Substitutions in an antibody Fv against ribonuclease P protein component 4

The starting design was an antibody Fv modelled against the N-terminal loop and helical face of ribonuclease P protein component 4 from Methanosphaera stadtmanae. All structures and binding effects here were computed rather than measured, so read them as predictions.

Target: MSRRKRPNWINTIALERMQILFEQAEKEFSKHPERSDRYVKLTRNISTKYNIPLPNYWRGRFCKNCNKFLKPGSNLRVRLSNNTISRKCLECGDLKKVPYTKKN

Starting design: VH: EVQLVQSGAEVKKPGESLKISCKGSGYTFTDSVIAWVRQMPGKGLEWMGMIFIEFLVTRYSPSFQGQVTISADKSITTAYLQWSSLKASDTAMYYCARLTTDPDKYDLYWGQGTLVTVSS VL: DIVMTQTPLSSPVTLGQPASISCRSSQSLLASNGYSYLSWLQQRPGQPPRLLIYKASTRDSGVPDRFSGSGAGTDFTLKISRVEAEDVGVYYCMQDVSPRPTFGGGTKVEIK

The two are predicted to dock like this:
Amino acid sequence: MSRRKRPNWINTIALERMQILFEQAEKEFSKHPERSDRYVKLTRNISTKYNIPLPNYWRGRFCKNCNKFLKPGSNLRVRLSNNTISRKCLECGDLKKVPYTKKN
Amino acid sequence: EVQLVQSGAEVKKPGESLKISCKGSGYTFTDSVIAWVRQMPGKGLEWMGMIFIEFLVTRYSPSFQGQVTISADKSITTAYLQWSSLKASDTAMYYCARLTTDPDKYDLYWGQGTLVTVSS
Amino acid sequence: DIVMTQTPLSSPVTLGQPASISCRSSQSLLASNGYSYLSWLQQRPGQPPRLLIYKASTRDSGVPDRFSGSGAGTDFTLKISRVEAEDVGVYYCMQDVSPRPTFGGGTKVEIK
Repeated sequence: MSRRKRPNWINTIALERMQILFEQAEKEFSKHPERSDRYVKLTRNISTKYNIPLPNYWRGRFCKNCNKFLKPGSNLRVRLSNNTISRKCLECGDLKKVPYTKKN
Repeated sequence: EVQLVQSGAEVKKPGESLKISCKGSGYTFTDSVIAWVRQMPGKGLEWMGMIFIEFLVTRYSPSFQGQVTISADKSITTAYLQWSSLKASDTAMYYCARLTTDPDKYDLYWGQGTLVTVSS
Repeated sequence: DIVMTQTPLSSPVTLGQPASISCRSSQSLLASNGYSYLSWLQQRPGQPPRLLIYKASTRDSGVPDRFSGSGAGTDFTLKISRVEAEDVGVYYCMQDVSPRPTFGGGTKVEIK
């Protein structure tokens, strides 16, 4: 079978969907966090299915362990300590530490 | 095998409603864009609009925006084209076409057409 | 919308002779991946359209090698090297570089 490539506009529609899902996840989080969690799952499925990297605005906004939507200052705790960024999901307790160098 | 089977020919009067269907098989329905294309008697092809099945997102040509409704039912792998009030100028052949959304392919298949005749 | 202009409107051809159909777009059909998203469709009398060529020059499966497409950007050509009786019909170019595809006006190929 000869190689075929889909039109680029399909990717554009998928990217628009991911943006809508993010906006809805943010909007719904305080009253309906289960909907926000479903939007995380939907977005990750789109990224995999269409082979499109998650946009930057999704980075750090869901827990890779429990797949829940994360909002800093609510269910995500961020700490700076000894040139380390500590990110804790308060839903499942997952903790990620990332080294970082302060700018002089 | 990929098949798109459209509903049968329709004879209607102006002002009546109509919903025609396009049932797909032989492919994953949610990996599809279904487009509707009009061909007036003796004329060329006109893209009317489409539905991206996974998201149920519709896009319409400006000429058809507000004139028709495109929808789908995932559970029976069927897309629809619908008029609330037909006009004699809607007399035409209507095709559905399927484009795969698979990132590694370019597949385009057409239904057999549905002839719609609108006359007094 | 991207306007697609086909010439000629009608192409009567002697059996076994070549035919050439031109399509011009109002905007470039070149996508960021380097392909021009121009397709050629064939519609035989009384039949639905059929895909012949996609990405300007790639024949679809089962399409005879007497059909070839060429061009890039805004100017495209479909050639039939030796027209056969079964090639009678109307040929359309189509762009799908944008989310709203558009068609050329069609070129009728017939045997004279």

Numbering is sequential along each chain, not an antibody scheme. The target's Pro7 and Trp9 sat between the two chains, mainly against CDR-H3 and CDR-L3, while heavy-chain Thr101 and light-chain Tyr37 hydrogen-bonded to target Arg6. In CDR-H2, heavy-chain Phe52 and Phe55 covered a largely hydrophobic patch of target Ile10, Ile13, Ala14, Arg17, Ile46 and Tyr50. At its rim, heavy-chain Asp31 and Glu54 formed salt bridges with target Lys49, and heavy-chain Arg59 formed one with target Glu16.

1. Introduced together, heavy-chain Thr101Ile and light-chain Tyr37Ile and Thr58Glu were a predicted setback for binding. Heavy-chain Ile101 kept its backbone hydrogen bond to target Arg6 but lay against Tyr50 instead of Ile10. Light-chain Ile37 lost the tyrosine's hold on target Arg6 and Pro7, and light-chain position 58 stayed off the interface. The pose also shifted, and no single substitution could be blamed.

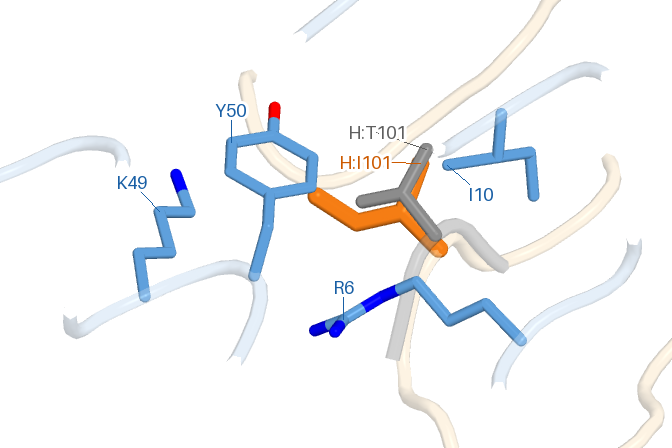
Heavy-chain Thr101Ile, with the old side chain in gray, the new one in orange, and target Arg6, Ile10, Lys49 and Tyr50 in blue. These views use one predicted model apiece and draw its polar contacts as dashes; the text counts only contacts that most of the models share.

2. The calculations indicated that heavy-chain Phe55Asp and Pro103Trp with light-chain Ser32His strongly disfavored complex formation. The original residues had respectively covered the target's hydrophobic patch, rested on its Arg6 and hydrogen-bonded to its Asn8. No reliable pose emerged for the variant. A carboxylate on a greasy surface was a plausible liability, though the other substitutions may have mattered too.

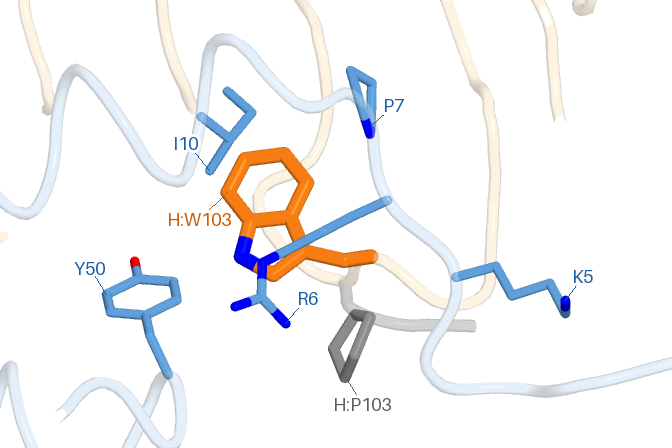
Heavy-chain Pro103Trp near target Lys5, Arg6, Pro7, Ile10 and Tyr50, with the old binder superimposed on the new pose.

3. The computed verdict on heavy-chain Thr30Gln was essentially unchanged binding. This CDR-H1 threonine had only grazed target Lys49 and Tyr50, and glutamine merely brushed Lys49. Swapping polar side chains at the edge apparently mattered little, and the starting design remained the baseline.

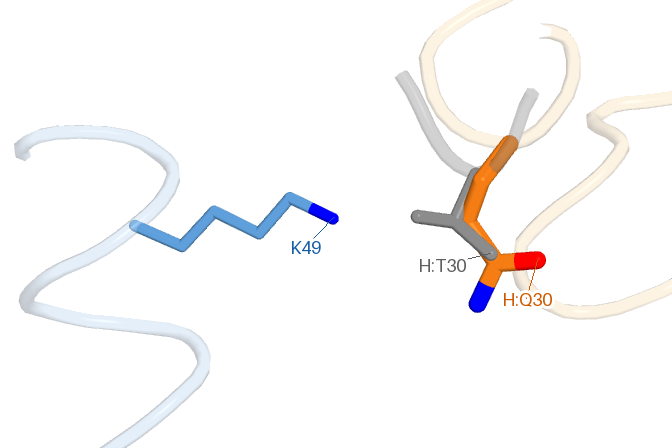
Heavy-chain Thr30Gln beside target Lys49.

4. Heavy-chain Leu99Gln gave a better predicted binder and became the baseline. The CDR-H3 leucine had packed against target Pro7 and Trp9, whereas glutamine hardly reached them, so its own contacts did not explain the gain. Elsewhere, heavy-chain Met50 settled onto target Trp9 and heavy-chain Pro103 onto target Asn51, suggesting an indirect benefit from repacking.

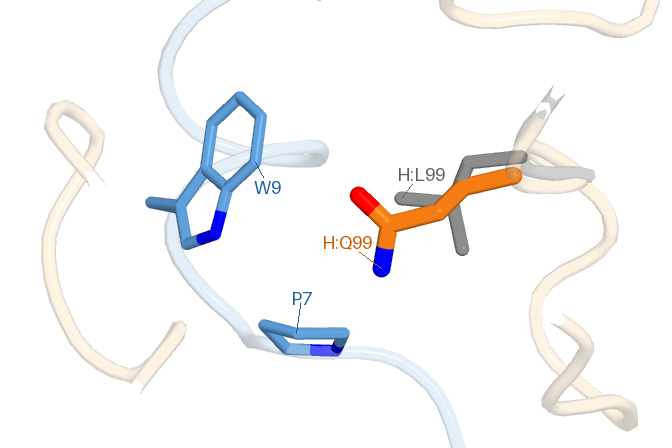
Heavy-chain Leu99Gln with target Pro7 and Trp9.

5. With heavy-chain Phe55Met, Pro103Met and Tyr106Trp on the binder, predicted binding was far down against the baseline. Heavy-chain Met55 still met target Ala14 and Arg17 but let go of Ile46 and Tyr50. In CDR-H3, Met103 lost the proline's backbone pairing with target Lys5, and Trp106 lay on target Arg6 instead of Lys5 and Pro7. Poorer coverage of the helices and a rearranged grip on the loop may both have contributed.

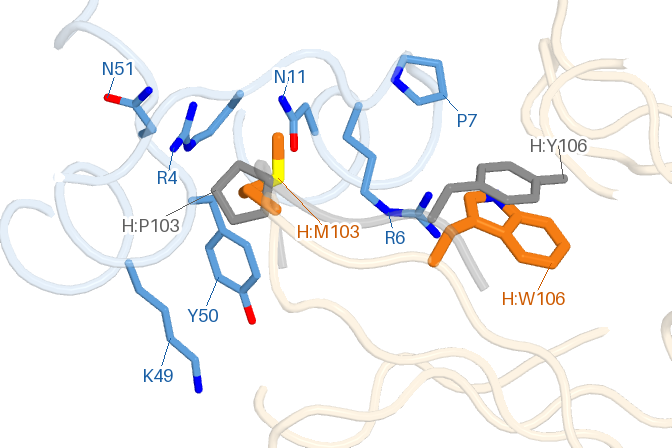
Heavy-chain Pro103Met and Tyr106Trp with target residues including Arg4, Arg6, Pro7, Asn11 and Tyr50.

6. Introducing heavy-chain Val57Leu and Thr101Tyr with light-chain Pro99Val was a large setback for modelled binding. Heavy-chain Val57 had touched target Ile13, and light-chain Pro99 target Trp9. Heavy-chain Thr101 had sat among target Arg6, Ile10 and Tyr50, where a tyrosine ring might not fit. That remained a guess, because the variant could not be placed with confidence.

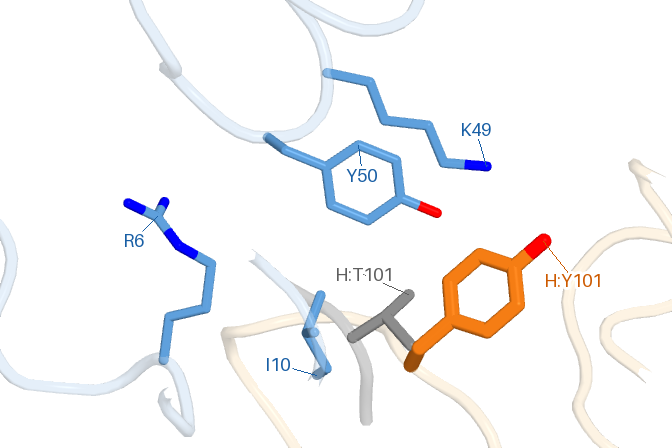
Heavy-chain Thr101Tyr with target Arg6, Ile10, Lys49 and Tyr50.

7. According to the calculations, light-chain Asp96Trp disfavored complex formation. This CDR-L3 position kept its backbone hydrogen bond to target Trp9, but its packing moved from Pro7 to Trp9. Heavy-chain Met50 came off target Trp9, and heavy-chain Thr101 lost its bond to target Arg6. The bulky indole seemed to gain its contact at the expense of existing ones.

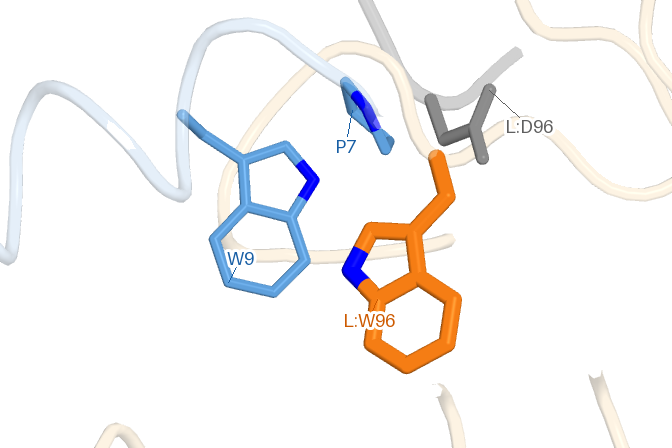
Light-chain Asp96Trp with target Pro7 and Trp9.

8. For heavy-chain Asp104Glu, the predicted verdict was about the same binding. The CDR-H3 aspartate had skimmed target Lys5, and the longer glutamate skimmed Arg3 through Arg6 and Asn51. An acid would seem to suit that basic stretch, but neither formed a steady salt bridge, which may explain the indifference.

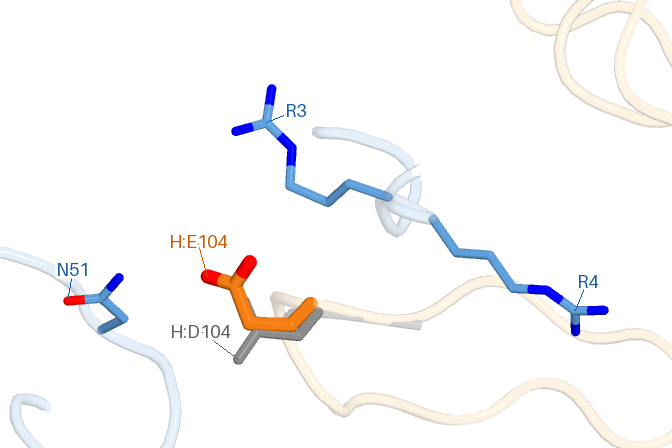
Heavy-chain Asp104Glu near target Arg3, Arg4 and Asn51.

9. Heavy-chain Phe55Met, Val57Met and Asp102Tyr made a far worse predicted binder. Heavy-chain Met55 retained the phenylalanine's partners this time, and heavy-chain Met57 reached beyond target Ile13 to Glu16, Arg17 and Ile20. Heavy-chain Tyr102 found no lasting contact where aspartate had grazed target Arg6, and neighboring heavy-chain Thr101 lost its bond to target Arg6 and its packing against Ile10. The cost may have come from disturbing CDR-H3 or from ordering flexible methionines.

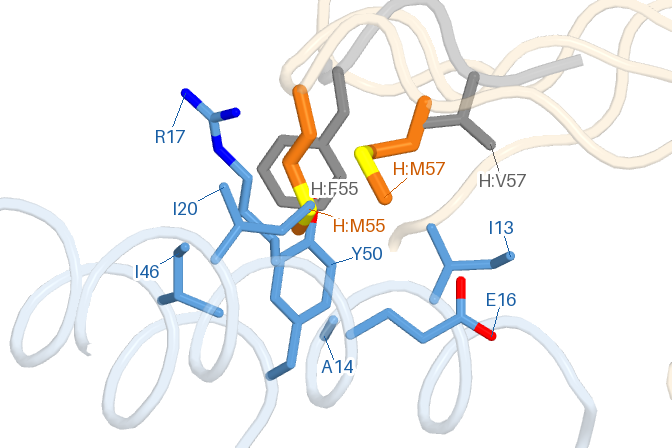
Heavy-chain Phe55Met and Val57Met with target residues including Ile13, Arg17, Ile20, Ile46 and Tyr50.

10. Heavy-chain Pro103Lys with light-chain Tyr37His and Val97Lys left predicted binding flat against the baseline. Heavy-chain Lys103 kept only target Asn51 of the proline's partners and brought a like charge near target Arg3. Light-chain His37 lost the hydrogen bond to target Arg6, while light-chain position 97 stayed at the fringe of target Trp9. New backbone bonds from heavy-chain Asp104 and Tyr106 to target Arg4 may have compensated.

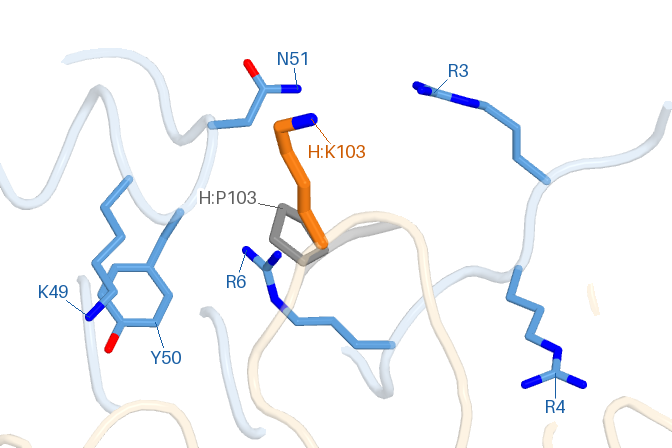
Heavy-chain Pro103Lys with target residues including Arg3, Arg4, Arg6 and Asn51.

11. Introduced into the baseline, heavy-chain Met50Phe with light-chain Asn33Gln and Tyr35Glu was a neutral change for predicted binding. Heavy-chain Phe50 kept target Trp9 and added Ile13. Light-chain Gln33 reached target Met1, and light-chain Glu35, like the tyrosine, scarcely met target Arg4. The added contacts brought no evident gain, perhaps partly because a chain terminus tends to be mobile.

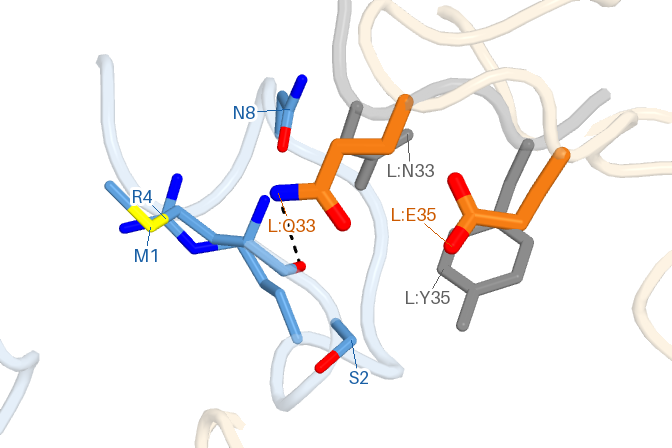
Light-chain Asn33Gln and Tyr35Glu with target Met1, Ser2, Arg4 and Asn8.

12. The calculations found light-chain Ser98Ile neutral toward complex formation. The serine's backbone hydrogen bond to target Trp9 gave way to a glancing contact. Light-chain Asp96 gained packing against that same tryptophan, possibly offsetting the loss.

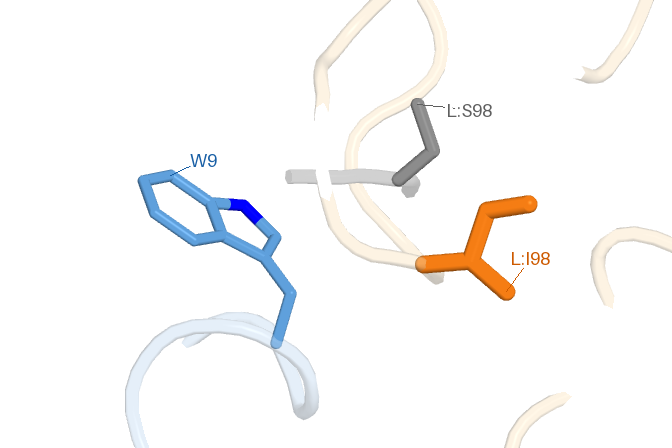
Light-chain Ser98Ile beside target Trp9.

13. The modelled verdict on light-chain Ala31Asp, Asp96Ser and Ser98Thr was slightly improved binding, and all three entered the baseline. In CDR-L1, alanine had hardly met target Asn8, whereas aspartate packed against it and hydrogen-bonded to its backbone. Asn8 began a helix, where exposed backbone NH groups generally suit a carboxylate. Light-chain Ser96 and Thr98 preserved the backbone bonds to target Trp9. The Asn8 contact was a plausible source of the gain but was never tested alone.

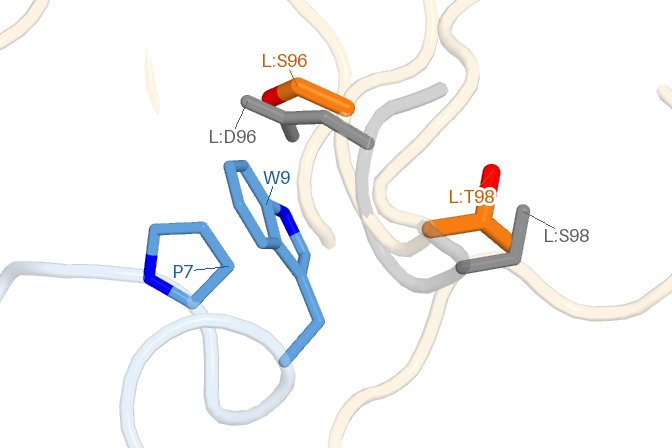
Light-chain Asp96Ser and Ser98Thr with target Pro7 and Trp9.

14. Light-chain Thr58Asn, Pro99Ser and Pro101Ala yielded a slightly better predicted binder and were carried forward. Light-chain Ser99 rested on target Trp9 as proline had, and the other two positions stayed out of steady contact. Removing prolines may have relaxed CDR-L3, but the contacts offered no explanation.

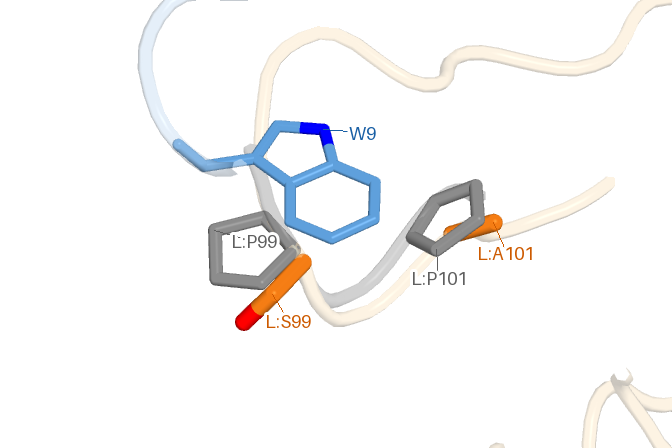
Light-chain Pro99Ser and Pro101Ala with target Trp9.

15. With light-chain Tyr37Ile alone, computed binding was level with the baseline, which was kept. Tyrosine had hydrogen-bonded to the backbone of target Lys5 and Arg6 and packed along Lys5 to Pro7, while isoleucine only brushed Pro7. Heavy-chain Lys105 and Tyr106 gained backbone bonds to target Arg6 and Arg4, suggesting that this loop could be held in more than one way.

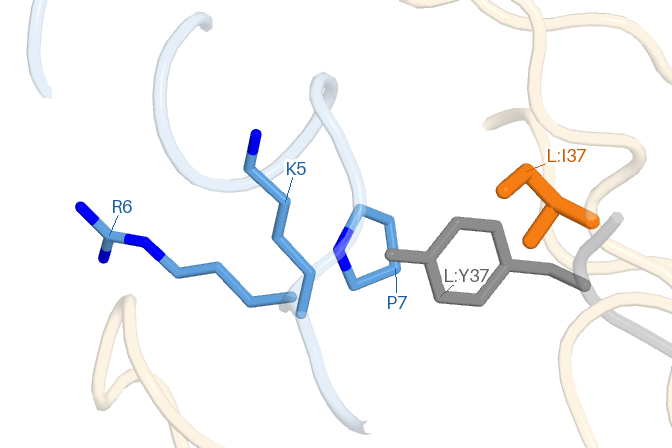
Light-chain Tyr37Ile with target Lys5, Arg6 and Pro7.

The best overall was design 14, carrying heavy-chain Leu99Gln and light-chain Ala31Asp, Thr58Asn, Asp96Ser, Ser98Thr, Pro99Ser and Pro101Ala. It was predicted to bind far better than the start, with moderate confidence in the modelled interface.

Final design: VH: EVQLVQSGAEVKKPGESLKISCKGSGYTFTDSVIAWVRQMPGKGLEWMGMIFIEFLVTRYSPSFQGQVTISADKSITTAYLQWSSLKASDTAMYYCARQTTDPDKYDLYWGQGTLVTVSS VL: DIVMTQTPLSSPVTLGQPASISCRSSQSLLDSNGYSYLSWLQQRPGQPPRLLIYKASNRDSGVPDRFSGSGAGTDFTLKISRVEAEDVGVYYCMQSVTSRATFGGGTKVEIK

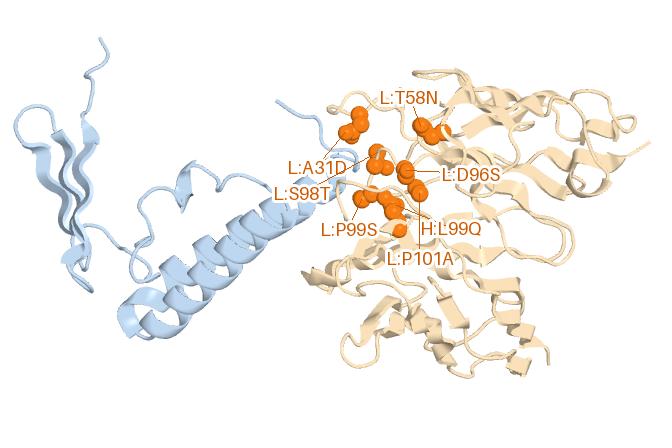
The final complex, with the target in pale blue, the binder in pale orange and side chains that differ from the start as orange spheres.

On the target's helices, the predictions favored keeping aromatic heavy-chain Phe52 and Phe55 over the hydrophobic patch. The flanking salt bridges from heavy-chain Asp31, Glu54 and Arg59 persisted, though those residues and heavy-chain Phe52 were never varied. Around target Pro7 to Trp9, the predictions favored glutamine at heavy-chain 99 and, more tentatively, aspartate at light-chain 31 with small polar residues at light-chain 96, 98 and 99. The target's basic N-terminal loop was held largely through backbone hydrogen bonds, and some changes at light-chain 37 and heavy-chain 103 and 104 were tolerated.

The predictions argued against tryptophan at light-chain 96. Every design that replaced heavy-chain Phe55 or enlarged heavy-chain Val57 or Thr101 also fared worse, although always alongside other substitutions, so the cautious choice was an aromatic ring at 55 and compact side chains at 57 and 101.